# Editing a nanobody against L-rhamnose 1-epimerase

The target was L-rhamnose 1-epimerase from Pseudoruegeria sp. SK021.

Target sequence: MMRYGMIIGLHADKIDEYKALHAKVWPDVLAAISRNGVRNFTIFLREPENLLFGVFDYDGDDYAEAARRIDADPVTQQWYKVTEPCQKPLPSRSDGEWWSFMENVFHLD

Starting nanobody: QVQLVESGGGLVQAGDSLRLSCAASGRTSGRHAMGWFRQALGKEREFVAVISYSGILKYYTDSVKGRFTISRDNAKNTVYLQMNSLKPEDTAVYYCARGKARRFFQYDKEEDYDYWGQGTQVTVSS

Predicted complex (target, then binder):
């Protein structure tokens, strides 16, 4: 099982909206994430820097393909339409990567 | 203006391996996706593989999955295609390409790319 960390900004005037959306994530979005092998998905918010840190485990052998299936799902596409206006990609964002993935530099079981 | 130069092509026998390299020079700043395409004689150029700048996202056309591996060395501005278990059907000119800015990691069409190398020939005899 592989662990991934990713980071993205959050617009200051959208913090309450973002929290409200994630207090009750749409069930079909949760299903799309889970059936594609994503586990233990947690999002942390750091104020006042307004940074979101996402951490999850992937239980499979091809995360890139799982990510493509998640992103292509119509329900996930609709979810992004409400979450992405809240988010602020980093200036160092890589093409094709909305959240910025981080290097794993330490792990203890 | 960026220049992409492929190398590592050649004539090999079925079952052999080759490693292609794509060196980028010029305006290489930015965190671009990089892809490989191929064109067999008399056919349209087809997608082979793509890798994100982070290397975490990558995918392949079905016919090469499990045999080809894309990788990159960002310090050298170089992308690689390791081609194992080569088949005569893999015979083609292989092109390296630099992806356009995208929200999603969708790079399986020529229009998703803005710069192309000159190509390197791979010939697999039976």
């Amino acid at each position: 099982m592989m662990r991934y960390g990713m980071i993205i900004g959050l617009h200051a005037d959208k913090i309450d909206e973002y929290k409200a959306l994630h207090a009750k994530v749409w069930p079909d979005v949760l299903a799309a994430i889970s059936r594609n092998g994503v586990r233990n998905f947690t999002i942390f918010l750091r104020e006042p820097e307004n940074l979101l840190f996402g951490v999850f485990d992937y239980d499979g052998d091809d995360y890139a393909e799982a990510a493509r299936r998640i992103d292509a799902d119509p329900v996930t596409q609709q979810w992004y339409k409400v979450t992405e206006p809240c988010q602020k990609p980093l200036p160092s964002r890589s093409d094709g990567e909305w959240w910025s993935f981080m290097e794993n530099v330490f792990h203890l079981d | 203006q960026v220049q992409l130069v492929e190398s590592g092509g050649g004539l090999v026998q079925a079952g052999d391996s080759l490693r292609l390299s794509c060196a980028a020079s010029g305006r290489t700043s930015g965190r671009h996706a990089m892809g490989w395409f191929r064109q067999a004689l008399g056919k349209e150029r087809e997608f082979v593989a793509v890798i994100s700048y982070s290397g975490i996202l990558k995918y392949y056309t079905d016919s090469v999955k499990g045999r080809f591996t894309i990788s990159r060395d960002n310090a050298k501005n170089t992308v690689y295609l390791q081609m194992n278990s080569l088949k005569p059907e893999d015979t083609a000119v292989y092109y390296c390409a630099r992806g356009k800015a995208r929200r999603f990691f969708q790079y399986d069409k020529e229009e998703d790319y803005d710069y192309w190398g000159q190509g390197t020939q791979v010939t697999v005899s039976s």

The site combined a target loop, Ser92 to Glu103, with neighboring helices bearing Ala64, Asp71, Tyr80 and Glu84. Numbering is sequential along each chain, not by an antibody scheme. All structures and binding effects were computed rather than measured, and may be mistaken. Each mutant was built on and compared with the baseline, the best design so far.

## Ser52His

Binder Ser52, in CDR2, hydrogen-bonded to and packed against target Glu97. The predicted binding call for Ser52His was a large loss. No reliable pose emerged, but histidine may have been too bulky for this close polar contact.

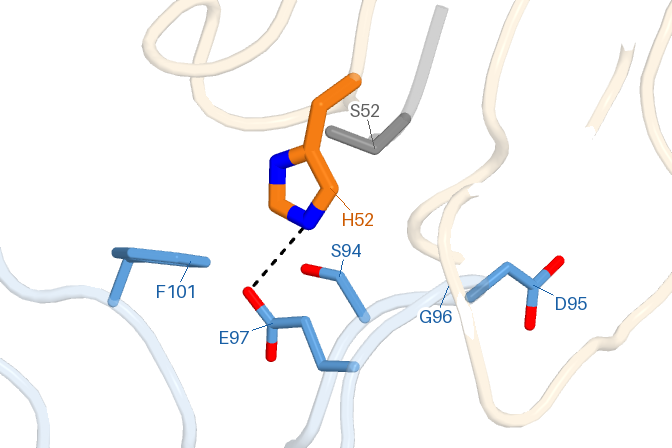
Ser52His near target Glu97, with the old side chain gray, the new one orange and target residues blue. In every panel, a dashed line is a polar contact in that particular model; the text counts only contacts that most of the models share.

## Ala33Val/Tyr53Trp/Leu57Val

Binder Ala33 (CDR1) grazed target Asp95. In CDR2, Tyr53 grazed target Ser94 and Glu97, and Leu57 lay against target Tyr63 and Ala64. Given these edits, modelled binding dropped sharply. Val33 packed against target Asp95 and Val57 traded target Tyr63 for Phe101, but binder Ser52 and Ser54 lost their hydrogen bonds to target Glu97. That disruption plausibly mattered, though no single edit could be blamed.

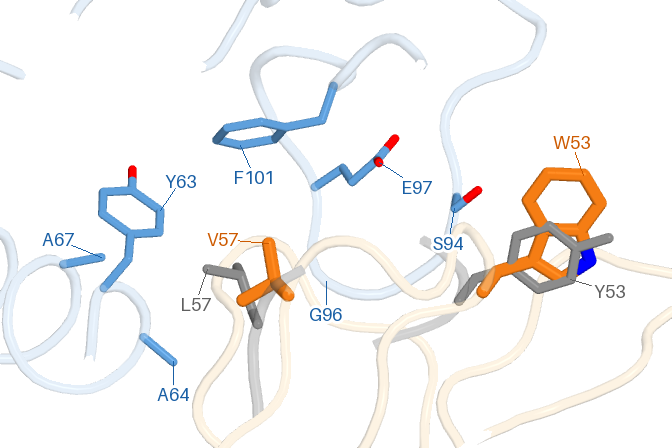
Leu57Val and Tyr53Trp with target Tyr63, Ala64, Glu97 and Phe101.

## Ser52Ala/Lys100Glu

Binder Ser52 bonded to target Glu97, while Lys100 (CDR3) only brushed target Asp95. This mutant was expected to bind far more weakly than the baseline. It could not be placed confidently. Either losing the hydroxyl or adding negative charge beside an acidic loop could have been responsible.

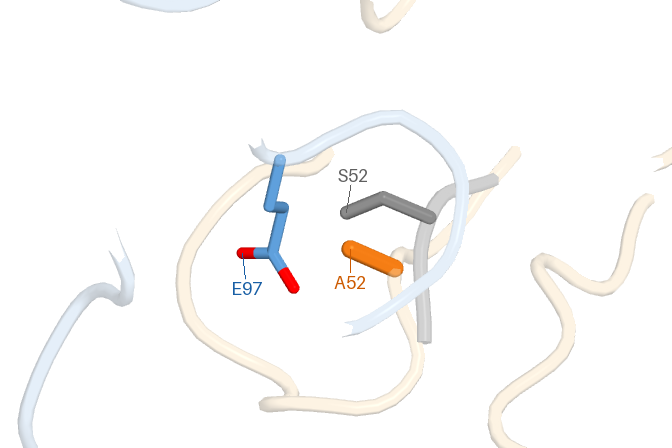
Ser52Ala beside target Glu97.

## Arg103Tyr

Binder Arg103, in CDR3, formed a salt bridge with target Glu84 and rested on target Trp98. After Arg103Tyr, the interface was predicted to be much less stable. The pose was uncertain, but tyrosine cannot supply the positive charge that probably anchored this position.

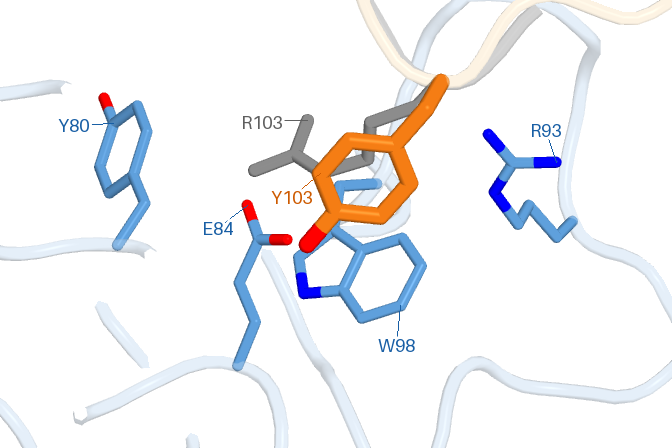
Arg103Tyr laid onto the earlier design's pose, with target Glu84 and Trp98.

## Arg31Leu/Arg103Lys/Phe104Tyr

Binder Arg31 (CDR1) hydrogen-bonded to target Ser92, Ser94 and Asp95. In CDR3, Arg103 paired with target Glu84, and Phe104 packed against target Asp71 and Tyr80. The mutant showed a gain in computed affinity and became the baseline.

Leu31 lay along target residues 92 to 94, keeping only the backbone bond to Asp95. Lys103 preserved the salt bridge and added a backbone hydrogen bond with target Trp98, while Tyr104 hydrogen-bonded to target Glu84. Fuller engagement of that carboxylate may have helped, but this mutant alone could not apportion credit.

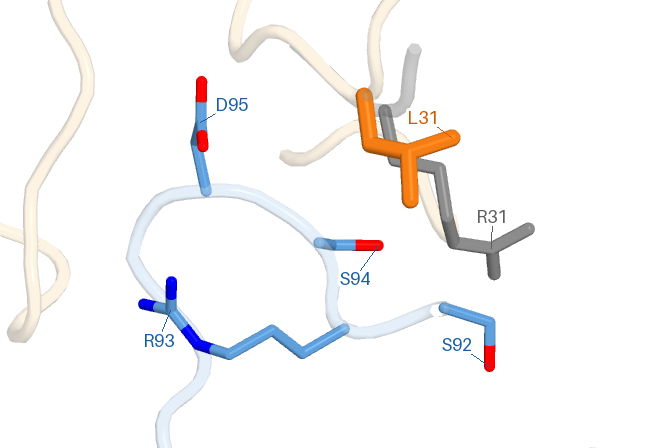
Arg31Leu with target Ser92, Arg93, Ser94 and Asp95.

## Ile56Val

Binder Ile56 (CDR2) touched target Tyr4, Phe101 and Met102. The predicted call for Ile56Val was essentially no change in binding, and the baseline stayed. Valine lost Met102 but still reached both target rings, which apparently sufficed.

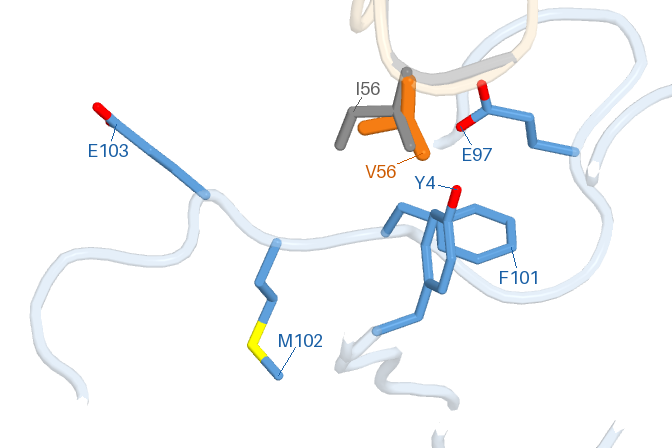
Ile56Val with target Tyr4, Phe101 and Met102.

## Tyr53Asp/Tyr104Trp/Gln106Arg

Binder Tyr53 and Gln106 (CDR3) lightly touched target Ser94 and Arg68, respectively, and Tyr104 engaged target Asp71, Tyr80 and Glu84. Predicted binding fell steeply. No dependable pose resulted, leaving like-charge repulsion at either new charge and the missing Tyr104 hydroxyl as possible causes.

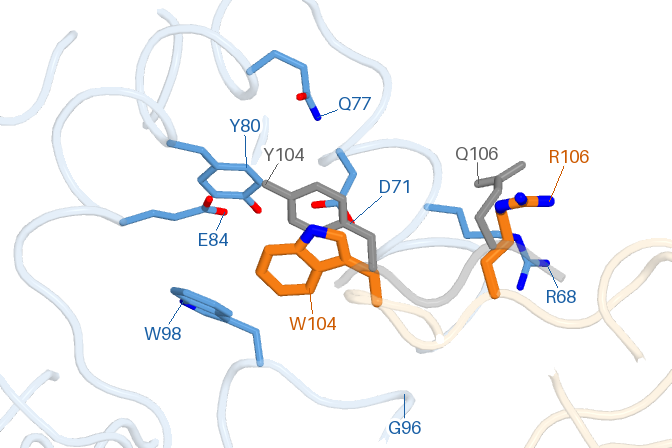
Tyr104Trp and Gln106Arg with target Arg68, Asp71, Tyr80 and Glu84.

## Leu57Phe/Arg102Asn

Binder Leu57 sat against target Tyr63, Glu97 and Phe101, and Arg102 (CDR3) bonded through its backbone to target Arg93 and Gly96. The mutant was expected to bind much more weakly.

Asn102 kept both bonds and Phe57 added target Ala64. However, binder Ser52, Ser54 and Tyr59 lost contacts with target Glu97, Ser94 and Ala64, respectively. The larger ring may have displaced its CDR2 neighbors.

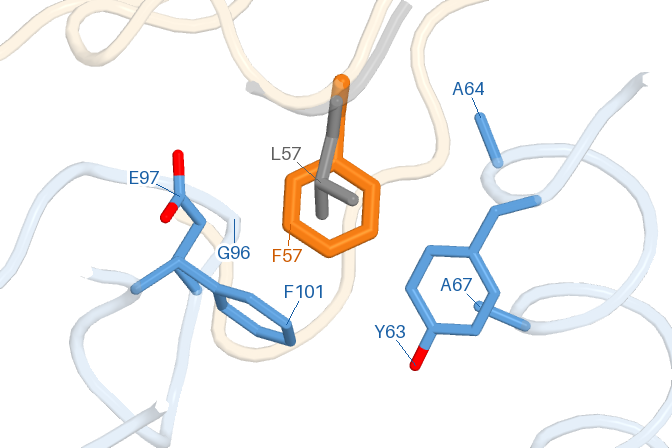
Leu57Phe with target Tyr63, Ala64, Glu97 and Phe101.

## Tyr104Thr/Phe105Leu

Binder Tyr104 engaged the target helices, while Phe105 (CDR3) lay on target Gly96 and shared a backbone hydrogen bond with it. The modelled interface became less stable. Thr104 scarcely reached the target, and Leu105 kept the backbone bond without the packing. Glycine leaves the main chain exposed, so a flat ring probably covers it better, although the two edits were not separated.

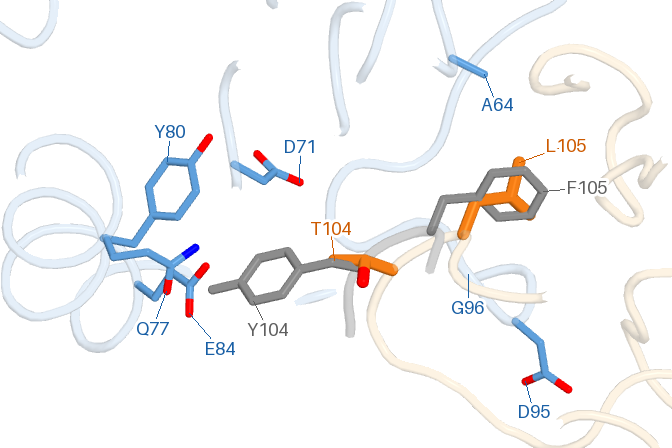
Tyr104Thr and Phe105Leu with target Asp71, Tyr80, Glu84 and Gly96.

## Tyr53Asp

Binder Tyr53 made only glancing contact with target Ser94. Tyr53Asp alone gave a large loss in predicted affinity. Aspartate gained a hydrogen bond to target Ser94 but sat near target Glu97, and binder Leu31 lost its packing along the loop. Repulsion between the carboxylates likely outweighed the new bond.

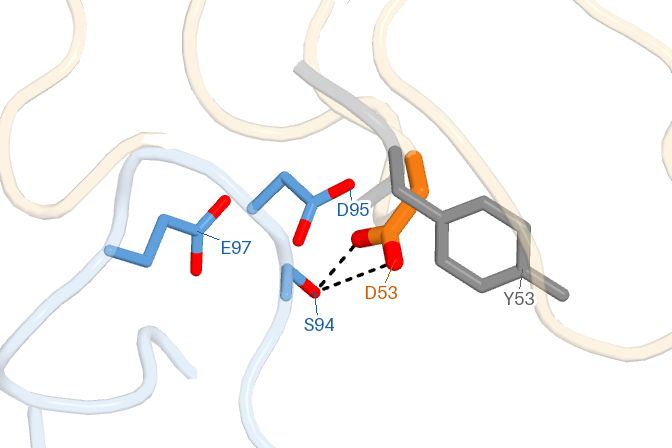
Tyr53Asp with target Ser94, Asp95 and Glu97.

## Ser54Thr/Tyr104Trp/Asp108Ser

Binder Ser54 (CDR2) hydrogen-bonded to target Ser94 and Glu97, Tyr104 bonded to target Glu84, and Asp108 (CDR3) formed a salt bridge with target Arg68. The computed binding call was a heavy loss. Thr54 retained only the Glu97 bond, Trp104 gained packing on target Trp98 but lost the Glu84 bond, and Ser108 made no lasting contact. Extra bulk apparently could not replace these polar interactions.

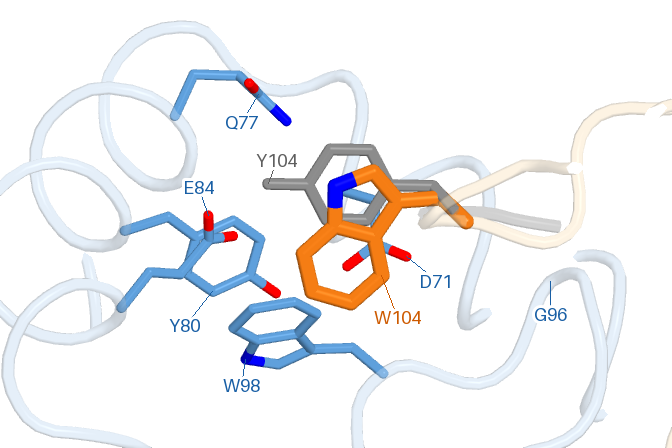
Tyr104Trp with target Asp71, Tyr80, Glu84 and Trp98.

## Tyr104Phe

This edit removed only the hydroxyl through which binder Tyr104 bonded to target Glu84. Predicted binding dropped. Phenylalanine still packed against target Asp71 and Tyr80, so the hydrogen bond itself was the likely source of tyrosine's advantage.

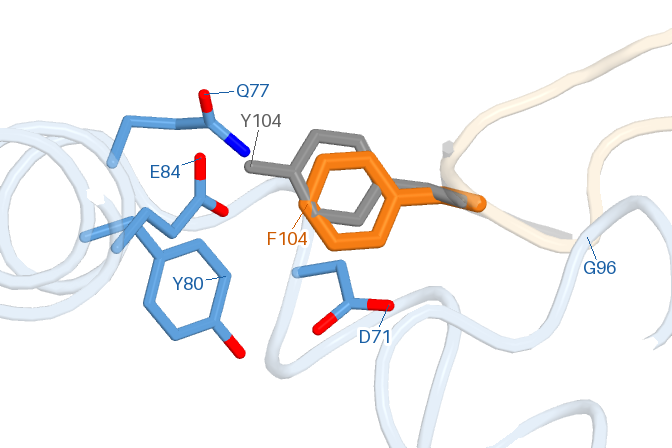
Tyr104Phe with target Asp71, Tyr80 and Glu84.

## Leu31Asp/Ser52Gly/Tyr104Phe

Binder Leu31 lined target residues 92 to 95, Ser52 bonded to target Glu97, and Tyr104 to target Glu84. Far weaker binding was expected of this mutant. Its placement was unresolved, but removing both hydroxyls while adding an acid near target Asp95 plausibly contributed.

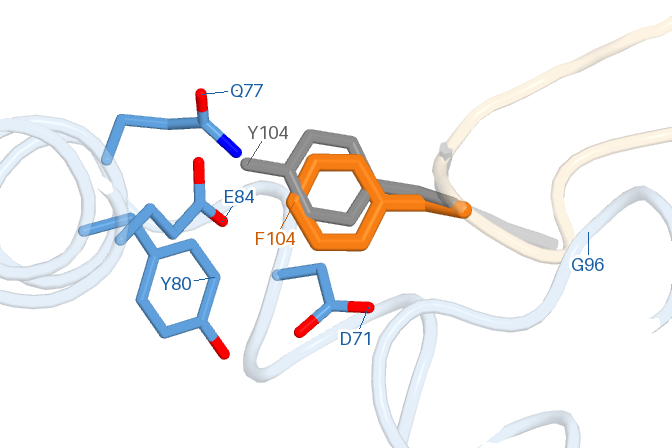
Tyr104Phe near target Asp71, Gln77, Tyr80 and Glu84.

## Arg102His/Phe105Ile

Binder Arg102 made backbone bonds to target Arg93 and Gly96, and Phe105 covered that glycine. The resulting interface was predicted to be far less stable. Without a trustworthy pose, contacts could not explain why, though loss of the flat ring at 105 was one candidate.

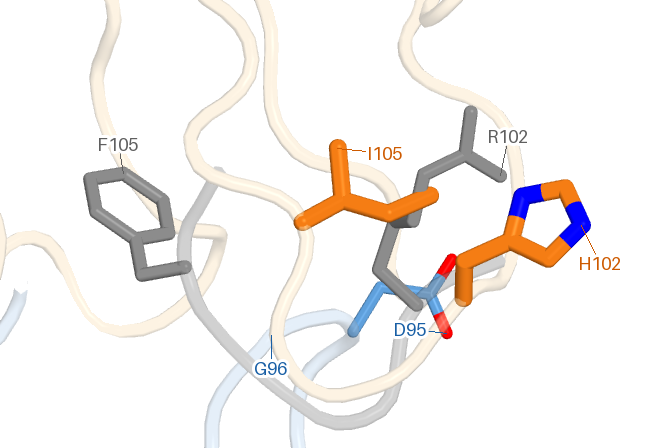
Phe105Ile and Arg102His laid onto the earlier design's pose, with target Asp95 and Gly96.

## Arg102Asn

Binder Arg102, bonded to target Arg93 and Gly96, was now edited alone. Computed affinity was about unchanged, and the baseline stayed. Asparagine kept both backbone bonds, suggesting that arginine's charge was dispensable. This also pointed to Leu57Phe as the likelier cause of the Leu57Phe/Arg102Asn loss.

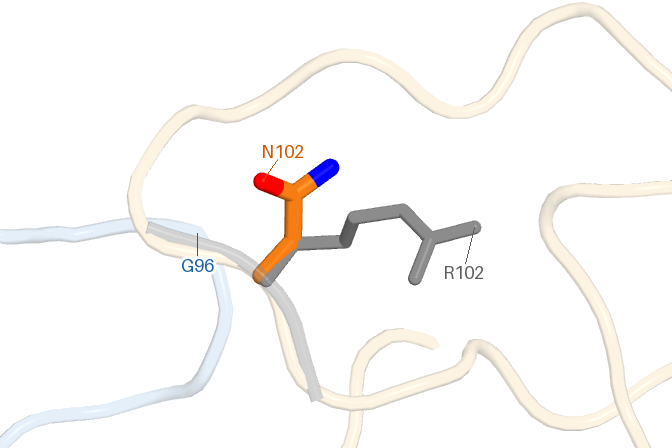
Arg102Asn beside target Gly96.

## Tyr59His/Phe105Trp

Binder Tyr59 (CDR2) rested against target Ala64 and Arg68, and Phe105 against target Gly96. The predicted binding call was a gain, and both edits entered the baseline.

His59 hydrogen-bonded to target Asp62, while Trp105 kept the Gly96 contacts and extended to target Ala64. The new bond, the broader ring or both apparently outweighed the loss of binder Asp108's salt bridge to target Arg68.

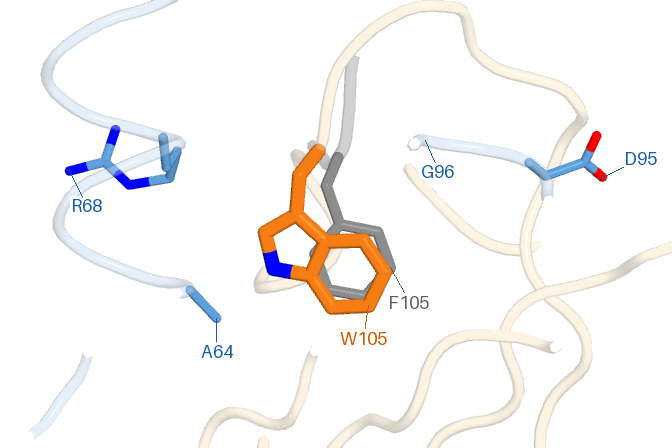
Phe105Trp with target Ala64, Arg68 and Gly96.

## Leu31Arg

Binder Leu31 packed along target Ser92, Arg93 and Ser94, and this edit restored the original residue. Modelled binding rose, and the edit was kept. Arginine gave up the Arg93 contact but regained a hydrogen bond to the backbone of target Ser92, which leucine's side chain cannot make. The earlier triple mutant had therefore probably improved despite Arg31Leu.

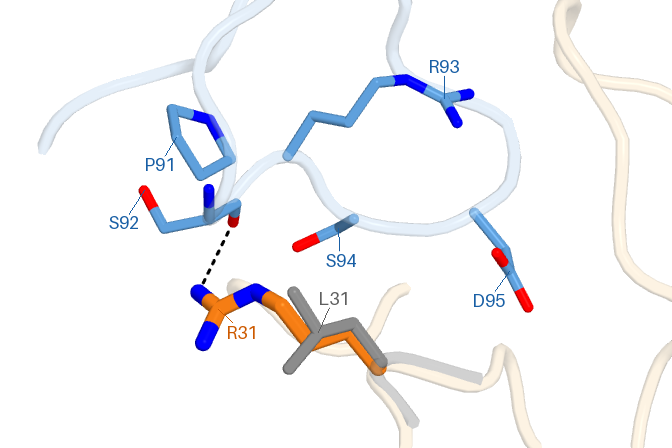
Leu31Arg with target Ser92, Arg93, Ser94 and Asp95.

## What the target wants from a binder

The best design carried Tyr59His/Arg103Lys/Phe104Tyr/Phe105Trp and was predicted to bind far better than the start. Its confidently modelled interface also included a salt bridge from binder framework Lys65 to target Asp62.

Final sequence: QVQLVESGGGLVQAGDSLRLSCAASGRTSGRHAMGWFRQALGKEREFVAVISYSGILKHYTDSVKGRFTISRDNAKNTVYLQMNSLKPEDTAVYYCARGKARKYWQYDKEEDYDYWGQGTQVTVSS

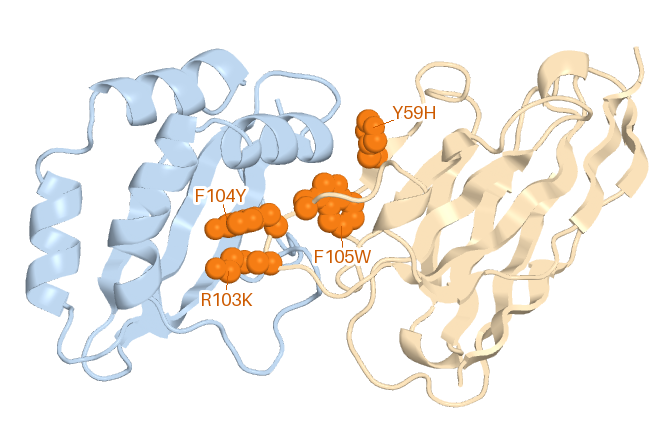
The final complex, with the target pale blue, the binder pale orange and side chains that differ from the start as orange spheres.

The predictions favored hydrogen-bond donors and positive charge facing the target's acids: binder His32 at Asp95, Ser52 and Ser54 at Glu97, and Lys103 and Tyr104 at Glu84. They also favored binder Arg31 along the target loop, aliphatic residues at 56 and 57 near target Phe101, and the pair His59 and Trp105, which were tested only together. Valine at binder position 56 and asparagine at 102 were tolerated.

They disfavored aspartate at binder position 53, histidine at 52, tyrosine at 103 and removal of the hydroxyl at 104. Less directly, combined edits argued against a bulky ring at 57 and against a branched aliphatic side chain at 105.